Seventeen Helix Positions and Loops: Questions on a Minibinder for a Repeat Protein

The target is a tetratricopeptide repeat protein from Streptococcus, and the sequence shown may be one domain of it: MVAYFSEDQLKLSVNNYEQGFLRFKLKRYDDAIGYLKMSLEQAQKTDDLIAQACAYRGLGETYLAMETQDLAKIHLTTALALFVEAGDDLGAEEVKLLIQE
The binder is a minibinder of 94 residues, and the starting design reads: MKSLKDFSPESKEIFEAYAKIFKEVISNRIEEILKLDLPKEEKSKLIKDARKDIEKMGLRSLLRKLKQENPDSEDFIKENFEEIKEAFNKRLNQ

The predicted pose of the binder on its target:
Amino acid sequence: MVAYFSEDQLKLSVNNYEQGFLRFKLKRYDDAIGYLKMSLEQAQKTDDLIAQACAYRGLGETYLAMETQDLAKIHLTTALALFVEAGDDLGAEEVKLLIQE
Amino acid sequence: MKSLKDFSPESKEIFEAYAKIFKEVISNRIEEILKLDLPKEEKSKLIKDARKDIEKMGLRSLLRKLKQENPDSEDFIKENFEEIKEAFNKRLNQ
Repeated sequence: MVAYFSEDQLKLSVNNYEQGFLRFKLKRYDDAIGYLKMSLEQAQKTDDLIAQACAYRGLGETYLAMETQDLAKIHLTTALALFVEAGDDLGAEEVKLLIQE
Repeated sequence: MKSLKDFSPESKEIFEAYAKIFKEVISNRIEEILKLDLPKEEKSKLIKDARKDIEKMGLRSLLRKLKQENPDSEDFIKENFEEIKEAFNKRLNQ
């Protein structure tokens, strides 16, 4: 494996992100937050800015759905900054649209 | 680039490592969705959505990692973006 430690944490982060995304789609927001927080913790142990930004976006989207606007804005703003740093223009534009909501 | 054979050995290793990770995530997600007590049509839509999301996230992560480890590759990636995307998505679905 090329990135020995961060690849294991990246896999865990992406698995938890996708489990959170599924719960979000099923409108099980408390469960989604739990998985997305685990995803964020794992992504932060890696150098993968996309994984980190996705976890923050997932949390922000879920907080929007729960009508907790202050938490949503904090997480979405952080996701935006990370997508910009990563050079992911599509990710940044997606988050900008969410912030305008 | 005419094929992924033009990648450096280091870039090939990164490509395969990321493909393995995201392929496993796809498999895990499909398995979990199939276990849900939901109509077949709803499961099919969830699987389709999850696969697209994982492919998109995986490609974004891969390209950023390739550029981070090999900054000289940025122009090569831009010029061969569609070929890299097709190869990656094909590898994820093998």
Every structure and every binding outcome discussed here is computed from a predicted interface; none has been measured in a laboratory.

Q: The binder's E24, on helix 1, packs on the target's K11 and forms a salt bridge with it. R64, on helix 2, packs on the target's L49, I50 and A86, and its side chain hydrogen-bonds to the backbone of D47. What happens with E to Y at position 24 and R to G at position 64 together?
A: The pair scores far below the baseline, which stays as it is. Y24 still packs on K11 but has no charge to pair with it, and G64 keeps only slight contact with I50 and A86. The likely reason is the loss of both a charge pair and a long side chain, though the round cannot divide the blame.

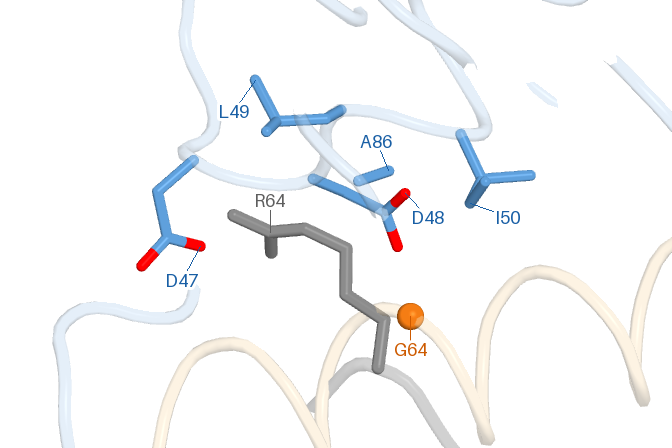
R64G on the binder, with the old side chain in gray, the new residue in orange and the target's D47, D48, L49, I50 and A86 in blue. Throughout, dashed lines are the polar contacts of just the one model drawn; the text counts only contacts that most of the models share.

Q: P9 sits near the start of helix 1 and has no steady contact with the target. What does P to K at position 9 do?
A: Predicted affinity is essentially unchanged, and the baseline stands. K9 finds no steady partner on the target either. A residue this far from the interface probably has little direct say in binding, whatever its charge.

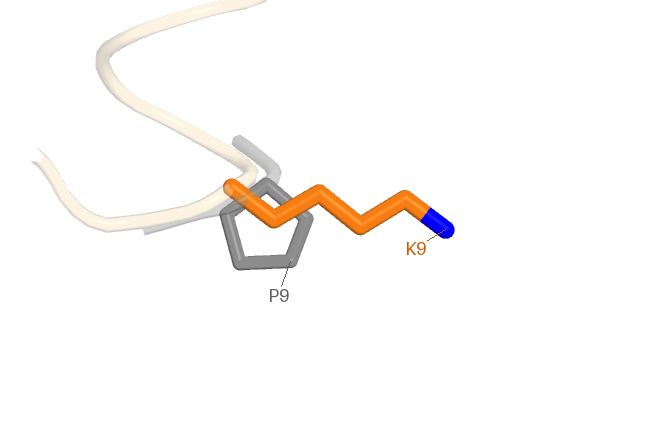
P9K on the binder, with no target residue close enough to be drawn.

Q: V25, in the middle of helix 1, packs on the target's V14 and N15. L36, in the loop between the helices, packs on the target's L22. What if V becomes L at position 25 while L becomes N at position 36?
A: The double replacement is expected to be a much weaker binder, so it is not kept. L25 holds the same two neighbors, but N36 only grazes L22. Nearby, the binder's N28 loses its hydrogen bond to N15, and M57 no longer packs on A51. A polar side chain facing the oily L22 is a plausible cause, but the change at 25 is not cleared.

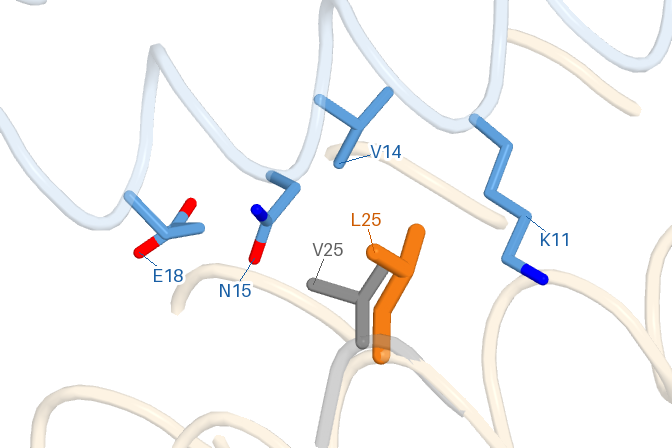
V25L on the binder, beside the target's K11, V14, N15 and E18.

Q: R29, on helix 1, packs on the target's E18, Q19 and L22 but lies close to R23, a like charge. D53, on helix 2, packs on F21 and lies close to E18, another like charge. Do R to K at position 29 and D to N at position 53 change the picture?
A: Together they score level with the baseline, which is retained. K29 forms a salt bridge with E18 and a hydrogen bond to its backbone, while giving up Q19. N53 no longer carries a charge near E18, but its contact with F21 thins. Gains and losses may simply offset each other here.

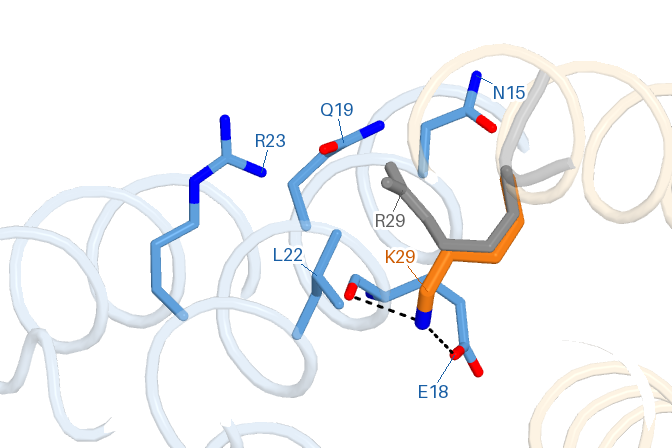
R29K on the binder, beside the target's N15, E18, Q19, L22 and R23.

Q: Back at position 24, what if the replacement is oily instead of aromatic: E to L, again with R to G at position 64?
A: The modelled interface deteriorates badly, and the baseline is unchanged. L24 hardly reaches K11 and cannot form a salt bridge with it; G64 keeps only a light contact with A86. The binder's K67 gains a hydrogen bond to the backbone of G87, yet I33 and L36 both stop packing on L22. Losing charge at 24 and bulk at 64 again fits the result, but G64 is present in both tests of position 24, so neither isolates E24.

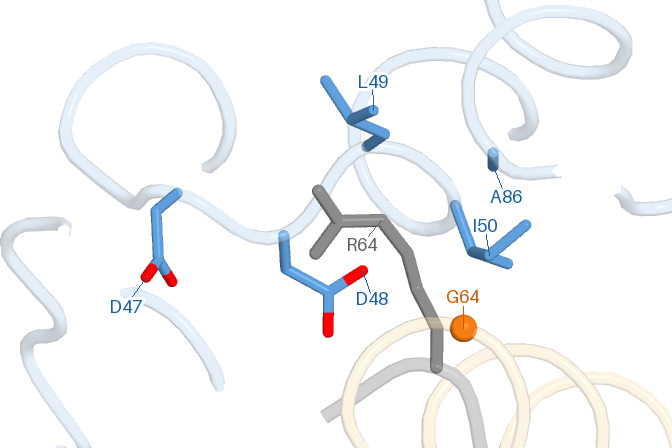
R64G on the binder, this time modelled alongside E24L, near the target's D47, D48, L49, I50 and A86.

Q: Two lysines on helix 2 face acidic residues of the target: K56 forms a salt bridge with E94, and K65 forms one with D47. What do K to Y at position 56 and K to W at position 65 bring?
A: Predicted affinity is much lower, and neither replacement is carried forward. Y56 packs on L90, and W65 packs on F5 and D47, so there is new contact. Both salt bridges are gone, however, and the binder's R60 also loses its bridge to E94 and its packing on L90. An aromatic ring cannot replace a positive charge beside an acid, which may be what counts.

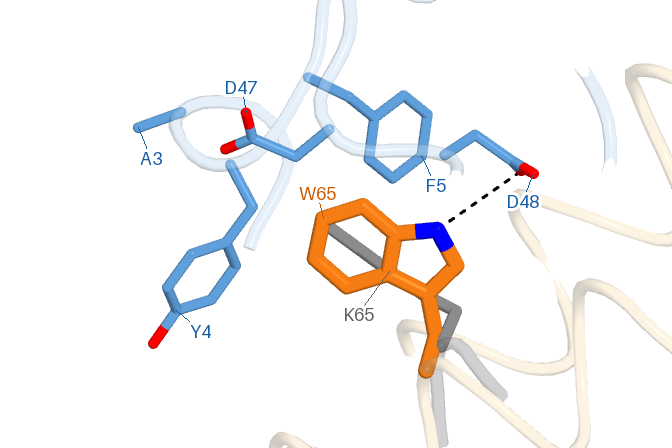
K65W on the binder, beside the target's A3, Y4, F5, D47 and D48.

Q: What about subtler shapes: V to I at position 25, with K to M at position 65?
A: This design, too, falls far below the baseline, which remains in place. I25 keeps V14 but drops N15, and M65 has no steady contact where K65 had its salt bridge with D47. The hydrogen bonds from N28 to N15 and from R64 to the backbone of D47 disappear as well. Losing the charge at 65 is a reasonable suspect, but the pairing leaves the share of each replacement open.

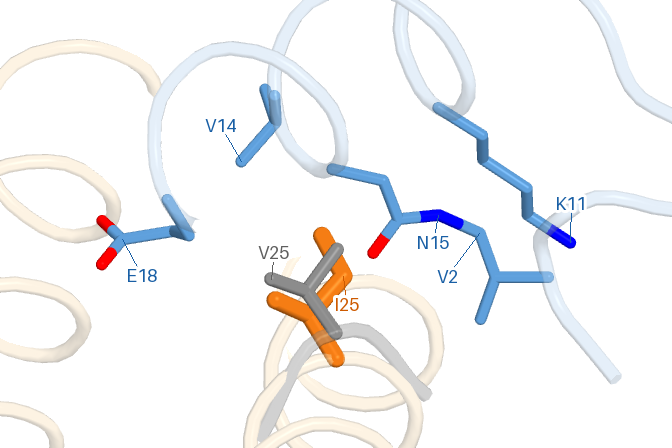
V25I on the binder, beside the target's V2, K11, V14, N15 and E18.

Q: Two aromatic residues on helix 1 lie against oily target residues, Y18 on L10 and F22 on V14. What follows from Y to R at position 18 and F to W at position 22?
A: The result is expected to be a far weaker binder, and the baseline holds. R18 leaves L10 and forms a salt bridge with D48, while W22 still packs on V14. Around them, I21 loses E7, L36 loses L22 and M57 loses V14. One reading is that a new charge pair does not make up for the oily packing lost, though W22 may contribute.

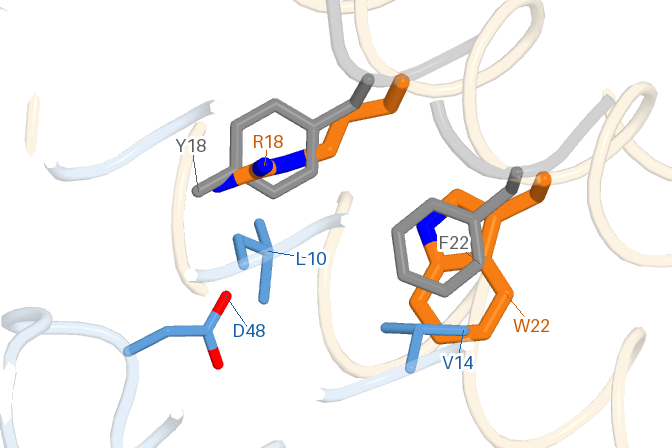
Y18R and F22W on the binder, beside the target's L10, V14 and D48.

Q: A17, on helix 1, only just meets the target's E7. Does the larger side chain of A to V at position 17 help?
A: It makes no real difference to the predicted affinity, and the baseline is kept. V17 does pack on E7, so contact increases. An oily side chain has little to offer an acidic one beyond touch, which may explain the flat result.

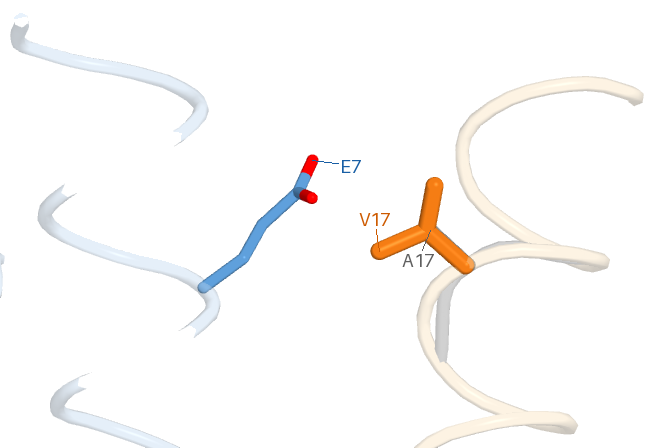
A17V on the binder, beside the target's E7.

Q: Position 64 has so far been seen as R, with its hydrogen bond to the backbone of D47, and as G. What does R to F do there, alone?
A: The modelled interface improves, and F64 joins the baseline. It gives up the hydrogen bond but packs on D48 as well as L49, I50 and A86. Elsewhere, R29 gains a hydrogen bond to N15 and E32 packs on L22. A large aromatic side chain suits the oily L49, I50 and A86, which probably outweighs the lost polar contact.

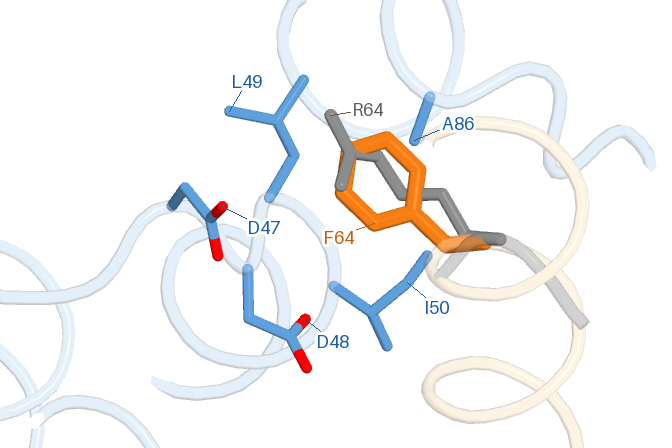
R64F on the binder, beside the target's D47, D48, L49, I50 and A86.

Q: L38, in the loop, lightly touches the target's L26, and S61, on helix 2, hydrogen-bonds to D48. With F64 now in the baseline, what do L to E at position 38 and S to R at position 61 do?
A: They score far below it, and the baseline does not move. E38 has no steady contact. R61 packs on I50 and A51 but no longer hydrogen-bonds to D48, and M57 loses V14. R29 gains a salt bridge with E18 yet loses its hydrogen bond to N15. The bulk of R61 may disturb a close fit, although E38 could also matter.

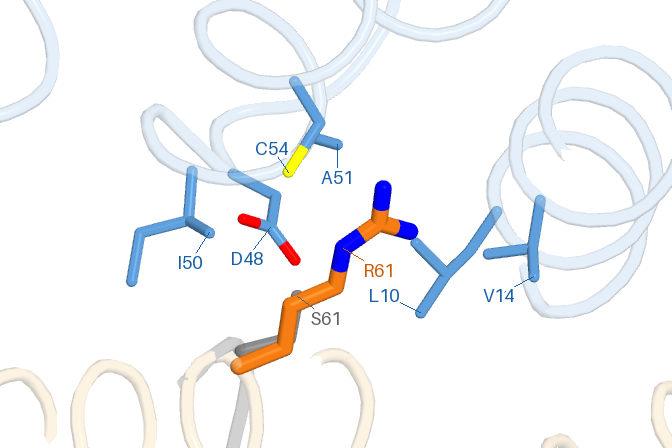
S61R on the binder, beside the target's L10, V14, D48, I50, A51 and C54.

Q: L36 packs on the target's L22 from the loop, and D53 still sits near the like charge of E18 while packing on F21. What do L to M at position 36 and D to S at position 53 achieve as a pair?
A: Predicted affinity is higher, and both replacements enter the baseline. M36 packs on L26 as well as L22. S53 keeps F21 and hydrogen-bonds to E18. Swapping a repelling charge for a small polar group, and keeping the loop residue oily, both fit the gain, but the round does not say which matters more.

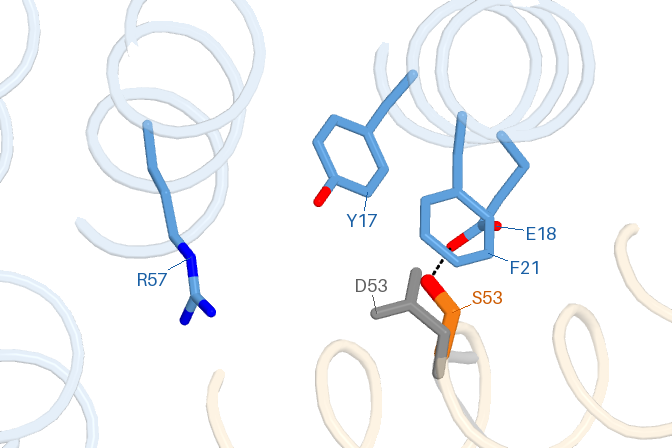
D53S on the binder, beside the target's Y17, E18, F21 and R57.

Q: T also carries a hydroxyl group and is only slightly larger than S. Is S to T at position 53 an even exchange?
A: No: it is expected to be a weaker binder, and S53 stays. T53 still packs on F21, but the hydrogen bond to E18 is absent, and the binder's D49 no longer packs on K25. The extra methyl group may make it harder to keep that hydrogen bond.

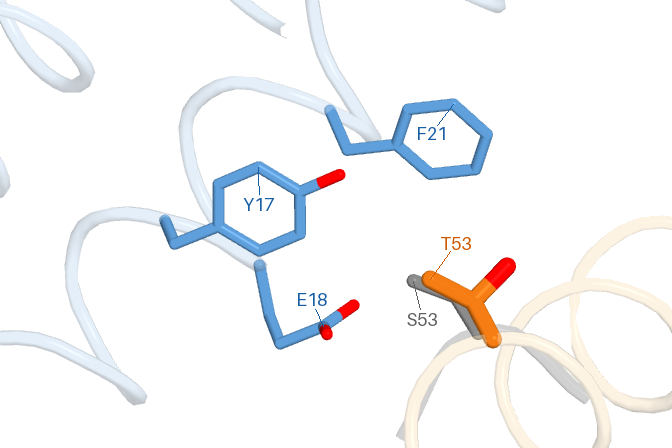
S53T on the binder, beside the target's Y17, E18 and F21.

Q: S61 hydrogen-bonds to D48. Can S to H at position 61, a larger side chain that can also hydrogen-bond, do more?
A: The modelled interface deteriorates sharply, and the baseline is left alone. H61 keeps the bond to D48 and adds packing on I50 and A51. In exchange, M57 loses A51, R60 loses I50 and E32 loses L22. Size is the likely trouble, since the larger ring seems to displace neighbors that were already well placed.

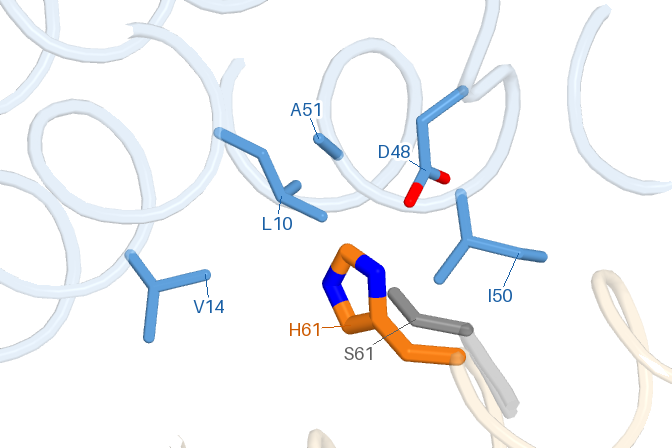
S61H on the binder, beside the target's L10, V14, D48, I50 and A51.

Q: L46, on helix 2, packs on the target's L22. What happens if L becomes A at position 46 while F becomes Y at position 64?
A: The design scores about even with the baseline, so neither is adopted. A46 scarcely meets L22, whereas Y64 packs on the same four residues as F64. N28 and R29 both lose their hydrogen bonds to N15. Y64 keeps the aromatic ring, which may be why little changes, but the contacts do not show why the loss at 46 costs so little.

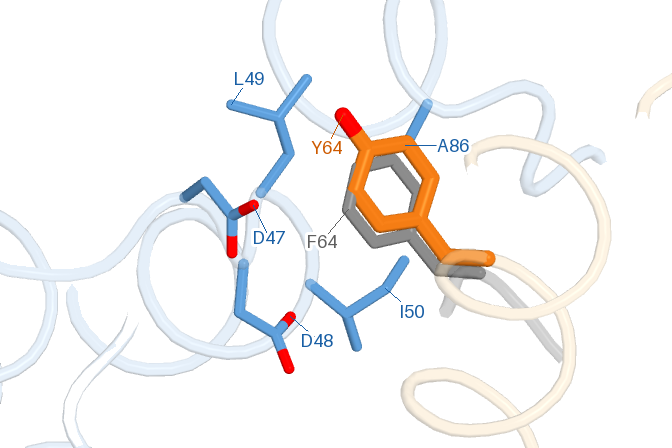
F64Y on the binder, beside the target's D47, D48, L49, I50 and A86.

Q: K67, on helix 2, lies at the fringe, lightly touching the target's A86 and G87. Does K to R at position 67 matter?
A: Hardly: predicted affinity is about the same, and K67 remains. R67 gains a hydrogen bond to the backbone of A86. The charge is unchanged, and one added bond at the edge may be worth little.

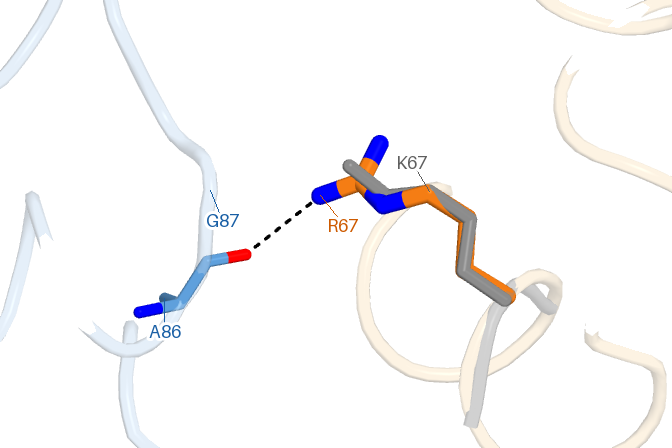
K67R on the binder, beside the target's A86 and G87.

Q: F64 packs on D48, L49, I50 and A86. What if F gives way to P at position 64?
A: The replacement scores below the baseline, and F64 is kept. P64 makes no steady contact with the target, and R60 loses its packing on L90. The smaller side chain leaves the oily patch uncovered, which is probably reason enough.

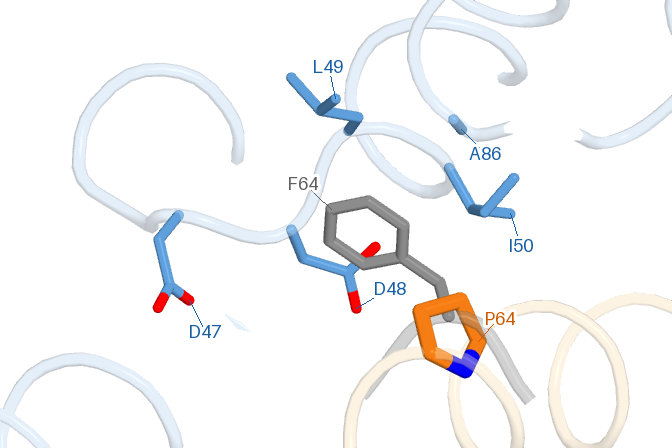
F64P on the binder, beside the target's D47, D48, L49, I50 and A86.

The best design overall is therefore the starting one with three replacements, L36M, D53S and R64F, and its predicted affinity is far higher than the start's: MKSLKDFSPESKEIFEAYAKIFKEVISNRIEEILKMDLPKEEKSKLIKDARKSIEKMGLRSLLFKLKQENPDSEDFIKENFEEIKEAFNKRLNQ

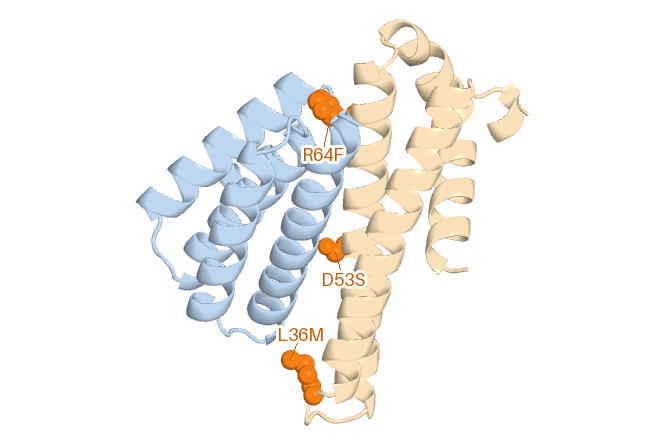
The whole final complex, with the target in pale blue, the binder in pale orange and the side chains at 36, 53 and 64 as orange spheres.

What does this target want from a binder? The clearest answer is at position 64, where the predictions favor a large aromatic side chain over L49, I50 and A86: F scores above R, P scores below F, and Y looks tolerable, though it was tried only alongside L46A. Position 61 favors a small polar residue, S, beside D48; H fares much worse alone, and R does so in a pair. At 53, S is preferred to T, and its hydrogen bond to E18 is the visible difference.

Other lessons are less certain, because the replacements came in pairs. Keeping K56 and K65 opposite the acids E94 and D47, and E24 opposite K11, looks prudent. So does keeping Y18 on L10, V25 near V14, and an oily residue at 36, where M reaches L22 and L26. Positions 9, 17 and 67 appear to tolerate change but offer little gain. What the predictions advise against is trading charge pairs for rings or oily chains, placing bulk at 61, and leaving the patch under 64 bare.